Refining a minibinder against C-factor

Our target is C-factor from leotiomyceta, possibly a single domain of it: MRMALTVPGVLHTEKSPSQIDAEKALHSFRVNTLGPLLLLKHLAPFLPTRSSGPASHVSSSSDGCLPPHAVYAMMAARVGSISDNRLGGWYSYRASKAGVFQLAKTLDAYLQASSGERAMAVALHPGTVRTDFTRAFWDGGRREMLEPDDAAAKLLKVLCDLDVAEGRGRCWDWRGEEVVP

We start from this 73-residue minibinder: MTDKEALEVLKELFARAIENPDKPSVVILDPDDDDIDFLYLQLSSEDGVIEGTVYEVDDDPKNLKEIAKIRLN

Structure prediction before any mutation:
């Protein structure tokens, strides 16, 4: 396996603690955190290890080449960053996406031992993407609204451009900038 | 298939997954399987069961063929 891209992301909004609903919160954690956790349980064994055969691919010195190492990428969100949290709200969504930062870091700690430079785990932040999921925000005139095709292209370019030593275990946005945990 | 062609297929599958985040999806490139270059997994959750529907994808990302259903939990 050379690349896995996991993309779960449901949002149930909560503007105050009184709006927290247990079933909606459980749904958020099940989809956004438990899903990715169970996926990495089943998929991590397919990542190359130090004892795997040679990394046979040509070095990706040009744009649009696949990296020579495997990448396990999990979709987080900026709102899952504790250090970036100034606005509050969205209690279950923020907590569920903060879990993805930990999944990426924890899987990568395992891959540092088992895979070395052959594989890395990362988290991603796609920006605000124009989907039915974000429909409530379409009229806000936000400058960071992306089409799904554009977000996909930009995130793939980030993954292809990352080196293992700098890139691993961190969250990266569509611009190639780190989202600090 | 070339790296450039593989990236175009990945881009379309990834865009589809990003567009539909309420139906969680996983896009996999597996070059170690000559019969399967890409897998597309769609997750569902019902009654505490998390199931993955696995699709095989060839060089045409519109051509999804269901090949398995797996229980994840």
């Amino acid at each position: 396996m050379r690349m896995a891209l996991t993309v779960p992301g449901v949002l149930h909004t909560e503007k105050s603690p009184s709006q927290i609903d247990a079933e909606k919160a459980l749904h958020s954690f099940r989809v956004n955190t438990l899903g990715p956790l169970l996926l990495l349980k089943h998929l991590a064994p397919f990542l190359p290890t130090r004892s795997s055969g040679p990394a046979s691919h040509v070095s990706s010195s040009s744009d649009g080449c696949l990296p020579p190492h495997a990448v396990y990428a999990m979709m987080a969100a900026r709102v899952g960053s504790i250090s970036d949290n100034r606005l509050g709200g969205w209690y279950s969504y923020r907590a569920s996406k903060a879990g993805v930062f930990q999944l990426a870091k924890t899987l990568d700690a395992y891959l540092q031992a088992s895979s070395g430079e052959r594989a890395m785990a990362v988290a991603l932040h796609p920006g605000t993407v124009r989907t039915d999921f974000t429909r409530a925000f379409w009229d806000g005139g936000r400058r960071e609204m992306l089409e799904p095709d554009d977000a996909a292209a930009k995130l793939l370019k980030v993954l292809c451009d990352l080196d293992v030593a700098e890139g691993r275990g961190r969250c990266w946005d569509w611009r190639g900038e780190e989202v600090v945990p | 298939m070339t790296d450039k062609e593989a990236l175009e297929v990945l881009k379309e599958l990834f865009a589809r997954a990003i567009e539909n985040p309420d139906k969680p999806s996983v896009v996999i490139l597996d070059p170690d399987d000559d019969d399967i270059d890409f897998l597309y997994l769609q997750l569902s959750s019902e009654d505490g069961v998390i199931e993955g529907t696995v699709y095989e994808v060839d060089d045409d990302p519109k051509n999804l063929k269901e090949i398995a259903k797996i229980r994840l939990n």

The binder's first helix lies against a largely hydrophobic target surface that includes Leu5, Val7, Met75, Ala152 and Leu156. Its first strand pairs with the target's N-terminal strand, and other binder residues reach the target helix bearing Leu38, Leu39 and His42. All the structures and binding outcomes we discuss are computer predictions, not measurements. Each trial edits the best binder so far, which we call the reference.

If we introduce D3L+E19L+L29V, predicted binding holds about steady. On the binder's helix, Leu3 trades the target's Leu66 for Ser59 and Ser60, and Leu19 adds the target's Thr131 to its Pro148 contact. On the strand, Val29 keeps the hydrogen bonds to the target's Arg2 and Met3, which need only its backbone. The starting design remains the reference.

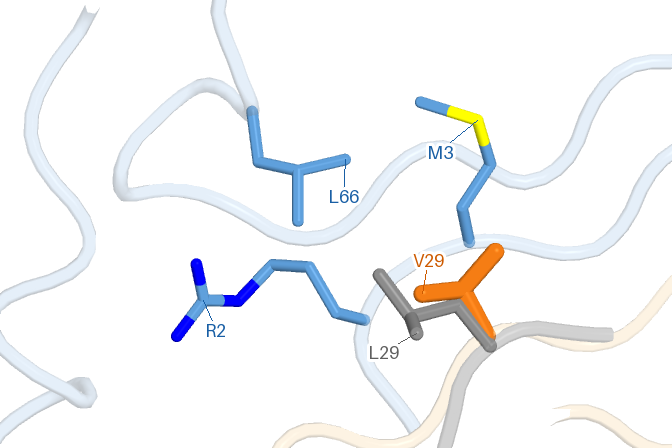
L29V beside the target's Arg2, Met3 and Leu66, with the old side chain gray, the new one orange and target residues blue. Each close-up shows one of several predicted models, with close polar atoms joined by dashes; only those that persist from model to model count as bonds in the text.

Upon A17R+D30E+L72I, the complex is predicted to form less readily. Binder Arg17 puts a long, charged side chain by the target's hydrophobic Val7, where alanine sat, while Glu30 only grazes the target. Ile72, in a binder loop, still touches the target's His42 but loses the hydrogen bond to it and the packing against Leu38 and Leu39. Either the charge or the lost contacts could matter, and we keep none of these edits.

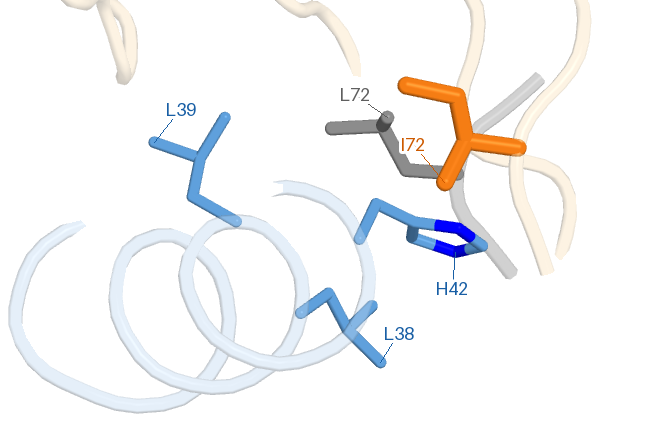
L72I with the target's Leu38, Leu39 and His42.

The complex bearing D22Y+L29Y+L72N is likely about as tight as with the reference. Binder Tyr22 reaches from its loop to the target's Asp132 and Phe133, and Tyr29 preserves the strand pairing. Asn72 has no lasting target contact, so either leucine's contacts there are dispensable or gains elsewhere offset them. The reference stays.

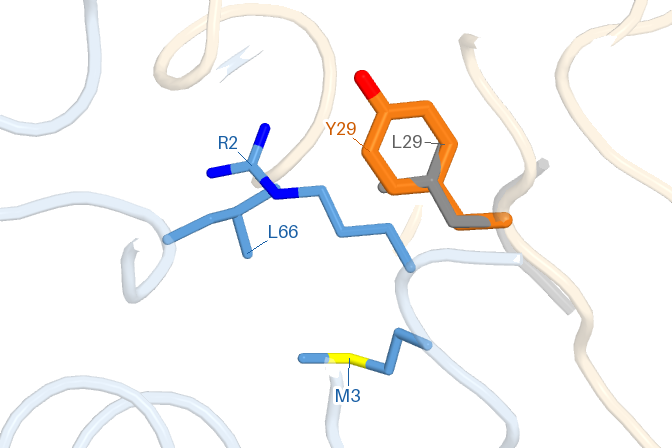
L29Y with the target's Arg2, Met3 and Leu66.

Variant P31E gives a predicted gain in affinity. Proline, on the binder's first strand, simply rested against the target's Arg2. Glutamate forms a salt bridge with that arginine and also touches the target's Ser56 and His57, while binder Asp30 gains a hydrogen bond to the backbone of target Met1. This lone edit earns the credit, probably through charge pairing, and gives us our new reference.

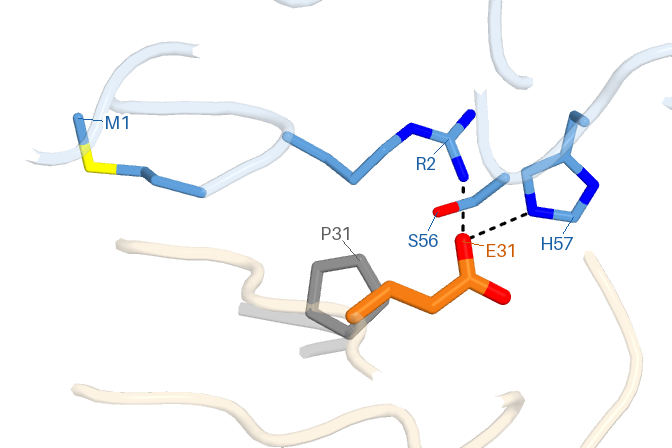
P31E with the target's Met1, Arg2, Ser56 and His57.

If we introduce L10K+L43A+L72I, we see looser predicted binding. Lys10, on the binder's helix, leaves the target's Leu156 and hydrogen-bonds to the backbone of Gly64 and Cys65. Ala43, on the second strand, no longer reaches the target's Gly35 and Leu39, and Ile72 again retains only His42. The combined loss of hydrophobic packing is a plausible cause, and we discard the set.

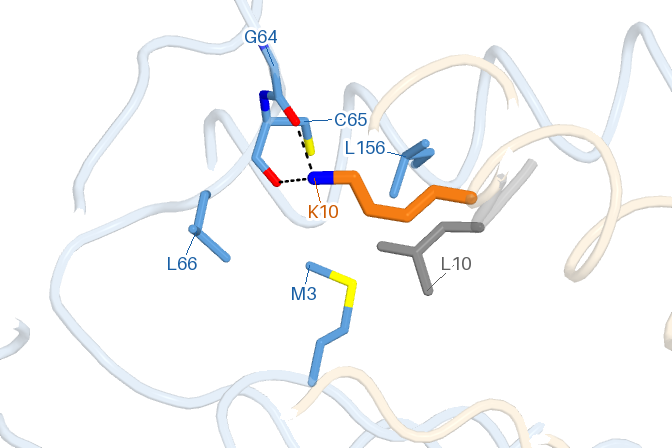
L10K with the target's Met3, Gly64, Cys65, Leu66 and Leu156.

Upon D3Y+L29F+L72Y, the modelled complex forms far less readily. Binder Tyr3 loses aspartate's hydrogen bond to the target's His57, and Tyr72 gives up the target's Leu39 and the hydrogen bond to His42. Phe29 keeps the strand pairing, and a similar ring was tolerated there earlier. These contacts do not fully explain so large a drop. The reference stands.

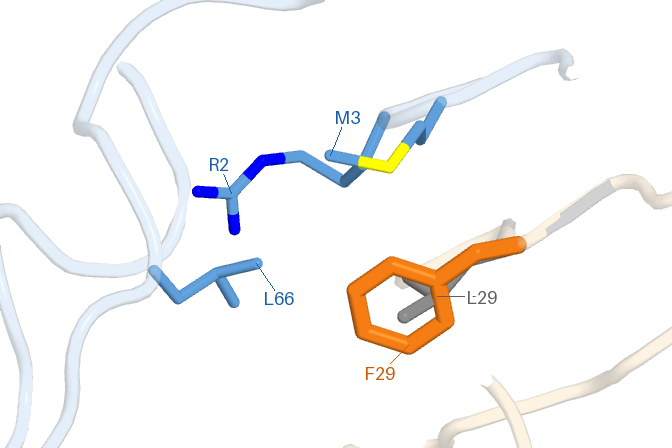
L29F with the target's Arg2, Met3 and Leu66.

The complex bearing D3L+K11R+A17K is likely much looser than with the reference. Binder Leu3 cannot hydrogen-bond to the target's His57, and nearby binder Leu7 loses the target's Cys65, Leu66 and Cys160. Arg11 gains a salt bridge to the target's Asp149 but leaves Ala152 and Leu156, while Lys17 brings charge to the target's Val7. Since D3L was tolerated in the first trial, suspicion leans toward position 17, though nothing isolates it. We keep the reference.

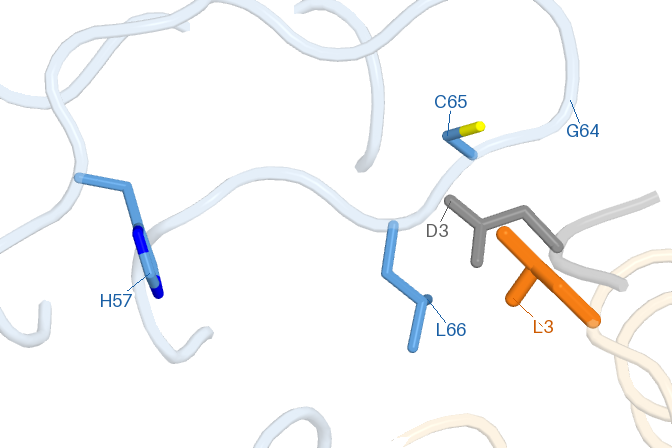
D3L with the target's His57, Gly64, Cys65 and Leu66.

Variant L7A+F14L+E31V shows a predicted loss of affinity. On the binder's helix, Ala7 falls short of the target's Leu66 and Cys160, and Leu14 loses Val7, Met75 and Leu155, which the phenylalanine ring reached. Val31 cannot make the salt bridge to the target's Arg2. Any of these losses could contribute, and none of the edits goes forward.

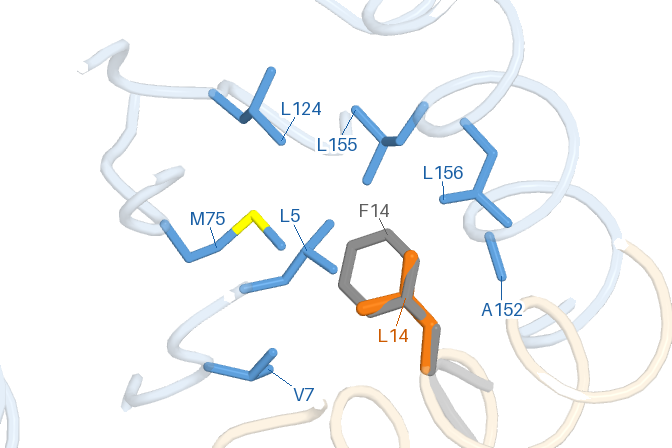
F14L with the target's Leu5, Val7, Met75, Leu124, Ala152, Leu155 and Leu156.

If we introduce A6K+P21G+D35E, we see tighter predicted binding. Binder Lys6 lies against the target's Leu66, which alanine hardly reached, although its charge sits near the target's Arg2. Gly21, in the loop after the helix, keeps its backbone hydrogen bond to the target's Gly9 but loses proline's contact with Phe133. Glu35 makes no lasting contact, and binder Asp3 gains a salt bridge to the target's Arg2. We cannot apportion the credit, so all three edits enter the new reference.

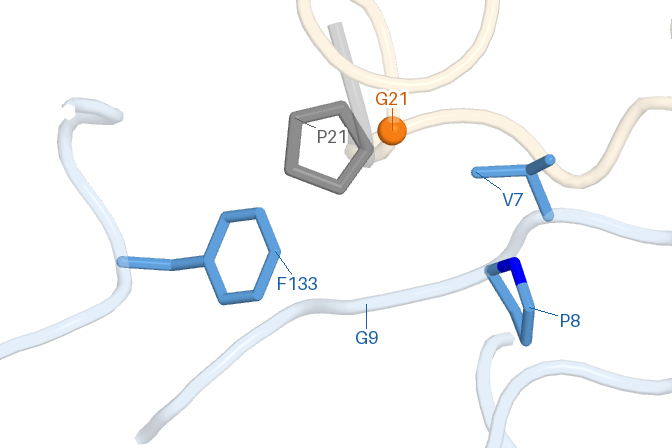
P21G with the target's Val7, Pro8, Gly9 and Phe133.

Upon K11R+I36V+D37K, the complex is predicted to form about as readily. Binder Arg11 bridges to the target's Asp149 and adds Ala152, this time keeping Leu156 along with Ala153. Positions 36 and 37, on the binder's second strand, stay clear of the target before and after. The reference is unchanged.

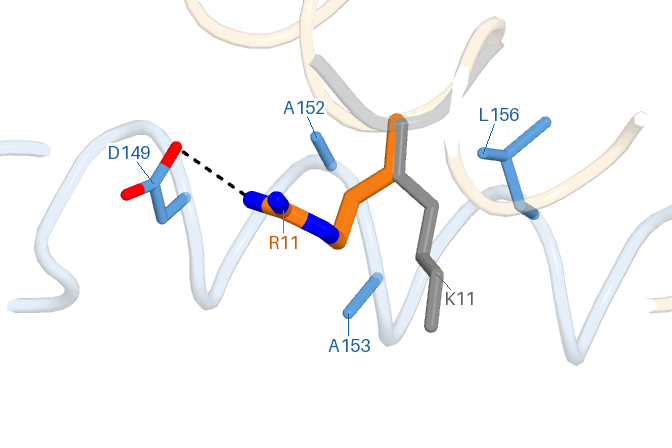
K11R with the target's Asp149, Ala152, Ala153 and Leu156.

The complex bearing K11R alone is likely no different in strength from the reference. The same contacts appear, including the salt bridge to the target's Asp149, so a new ion pair need not bring a gain. Perhaps its attraction only repays the cost of shedding water. We keep lysine.

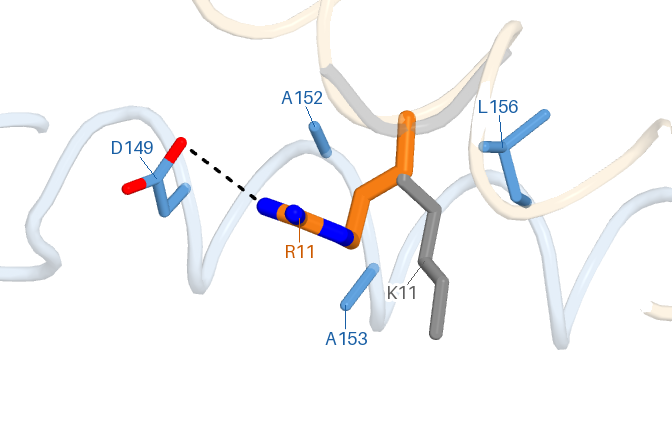
K11R on its own, with the target's Asp149, Ala152, Ala153 and Leu156.

Variant M1N+D3G+K6R gives a predicted loss of affinity. Binder position 1 stays off the interface, and Arg6 behaves much like lysine. Gly3, however, gives up aspartate's salt bridge to the target's Arg2, its hydrogen bonds to Ser62 and the Leu66 backbone, and its packing against Cys65 and Leu66. Glycine also tends to destabilize helices, making it the likeliest cause. We set the variant aside.

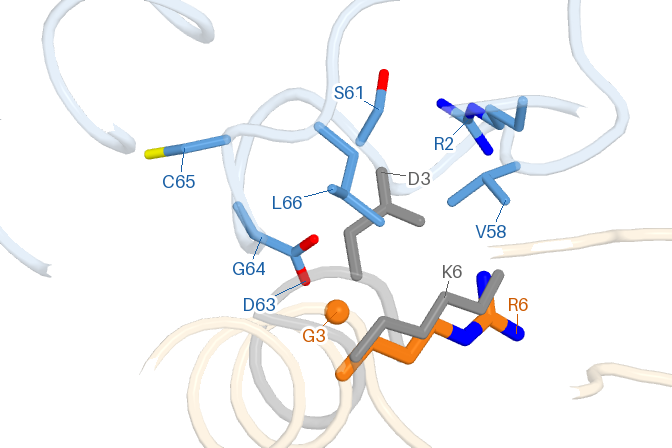
D3G+K6R with the target's Arg2, Val58, Ser61, Asp63, Gly64, Cys65 and Leu66.

If we introduce F14N+E19I+D34E, predicted binding loosens. Binder Asn14 is small and polar for this hydrophobic patch, retaining the target's Leu5 and Ala152 but losing Val7, Met75, Leu155 and Leu156. Ile19 still touches the target's Pro148, and Glu34 stays off the interface. The missing ring is the probable cause, and the reference stays.

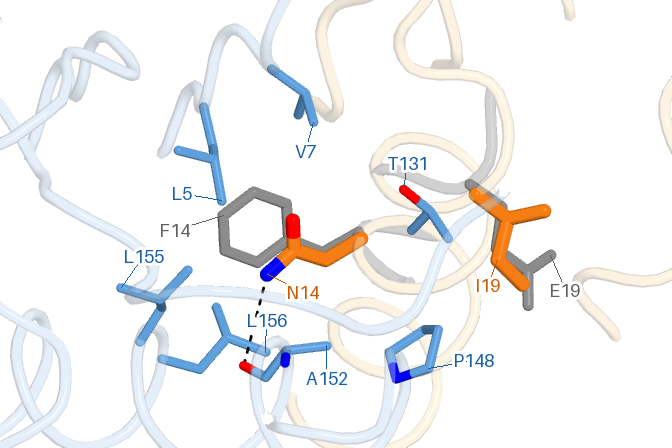
F14N+E19I with the target's Leu5, Val7, Thr131, Pro148, Ala152, Leu155 and Leu156.

Upon K6A+G21D+E35D, the modelled complex forms less readily. Two of these edits restore starting residues: binder Ala6 again only brushes the target's Leu66, and Asp35 makes no lasting contact. Asp21 hydrogen-bonds to the target's Thr131 and touches Phe133, but loses the backbone bond to Gly9. That bond or the lysine's packing may matter, and we retain both.

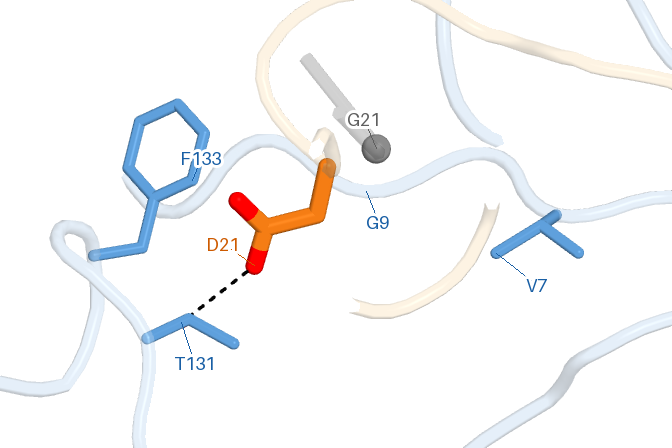
G21D with the target's Val7, Gly9, Thr131 and Phe133.

The complex bearing D22E+I28G+L29Y is likely looser than with the reference. Binder Glu22 touches the target's Phe133 but brings like charge near Asp132. Gly28 loses isoleucine's packing against the target's Met1 and Leu43, and glycine is a poor strand former. Tyr29 keeps the pairing and was tolerated before, which points toward the other two edits. The reference holds.

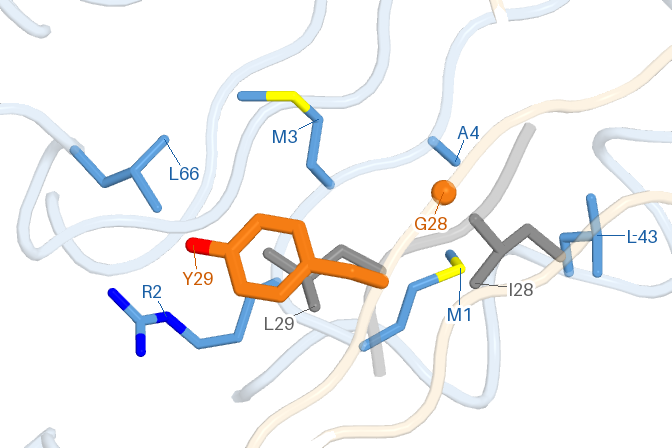
I28G+L29Y with the target's Met1, Arg2, Met3, Ala4, Leu43 and Leu66.

The best design overall therefore carries A6K+P21G+P31E+D35E. It has a confidently modelled interface and is predicted to bind better than the start: MTDKEKLEVLKELFARAIENGDKPSVVILDEDDDEIDFLYLQLSSEDGVIEGTVYEVDDDPKNLKEIAKIRLN

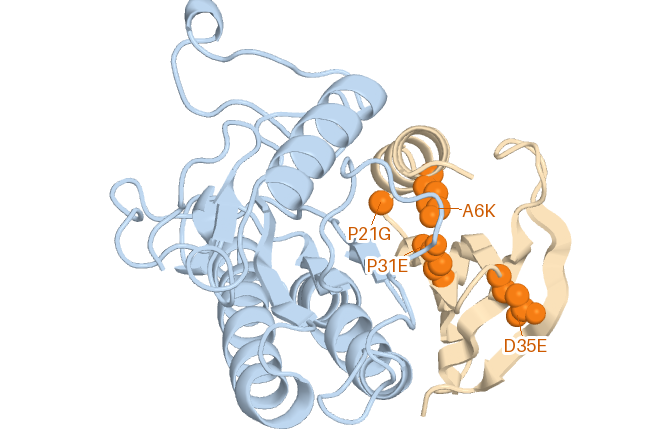
The final complex, with the target pale blue, the binder pale orange and side chains that differ from the start as orange spheres.

So what does this target want? The predictions favor a hydrophobic face on the binder's helix, with Phe14 at its center and Leu7, Leu10 and Ile18 alongside. They favor backbone pairing through binder positions 25, 27 and 29, a backbone bond from position 21 to the target's Gly9, and hydrophobic side chains at binder positions 26, 28 and 43 facing the target's Leu39 and Leu43. Near the target's Arg2 they favor acidic residues: Glu31, the only gain traced to a single edit, and probably Asp3. Lys6, Gly21 and Glu35 are supported only as a group.

Binder position 11 takes lysine or arginine, position 29 appears to accept several side chains, and the role of Leu72 is unsettled. On the evidence of combined edits, the predictions advise against shrinking Phe14 or the interface leucines, placing a long positive side chain at 17, or putting glycine at 3 or 28.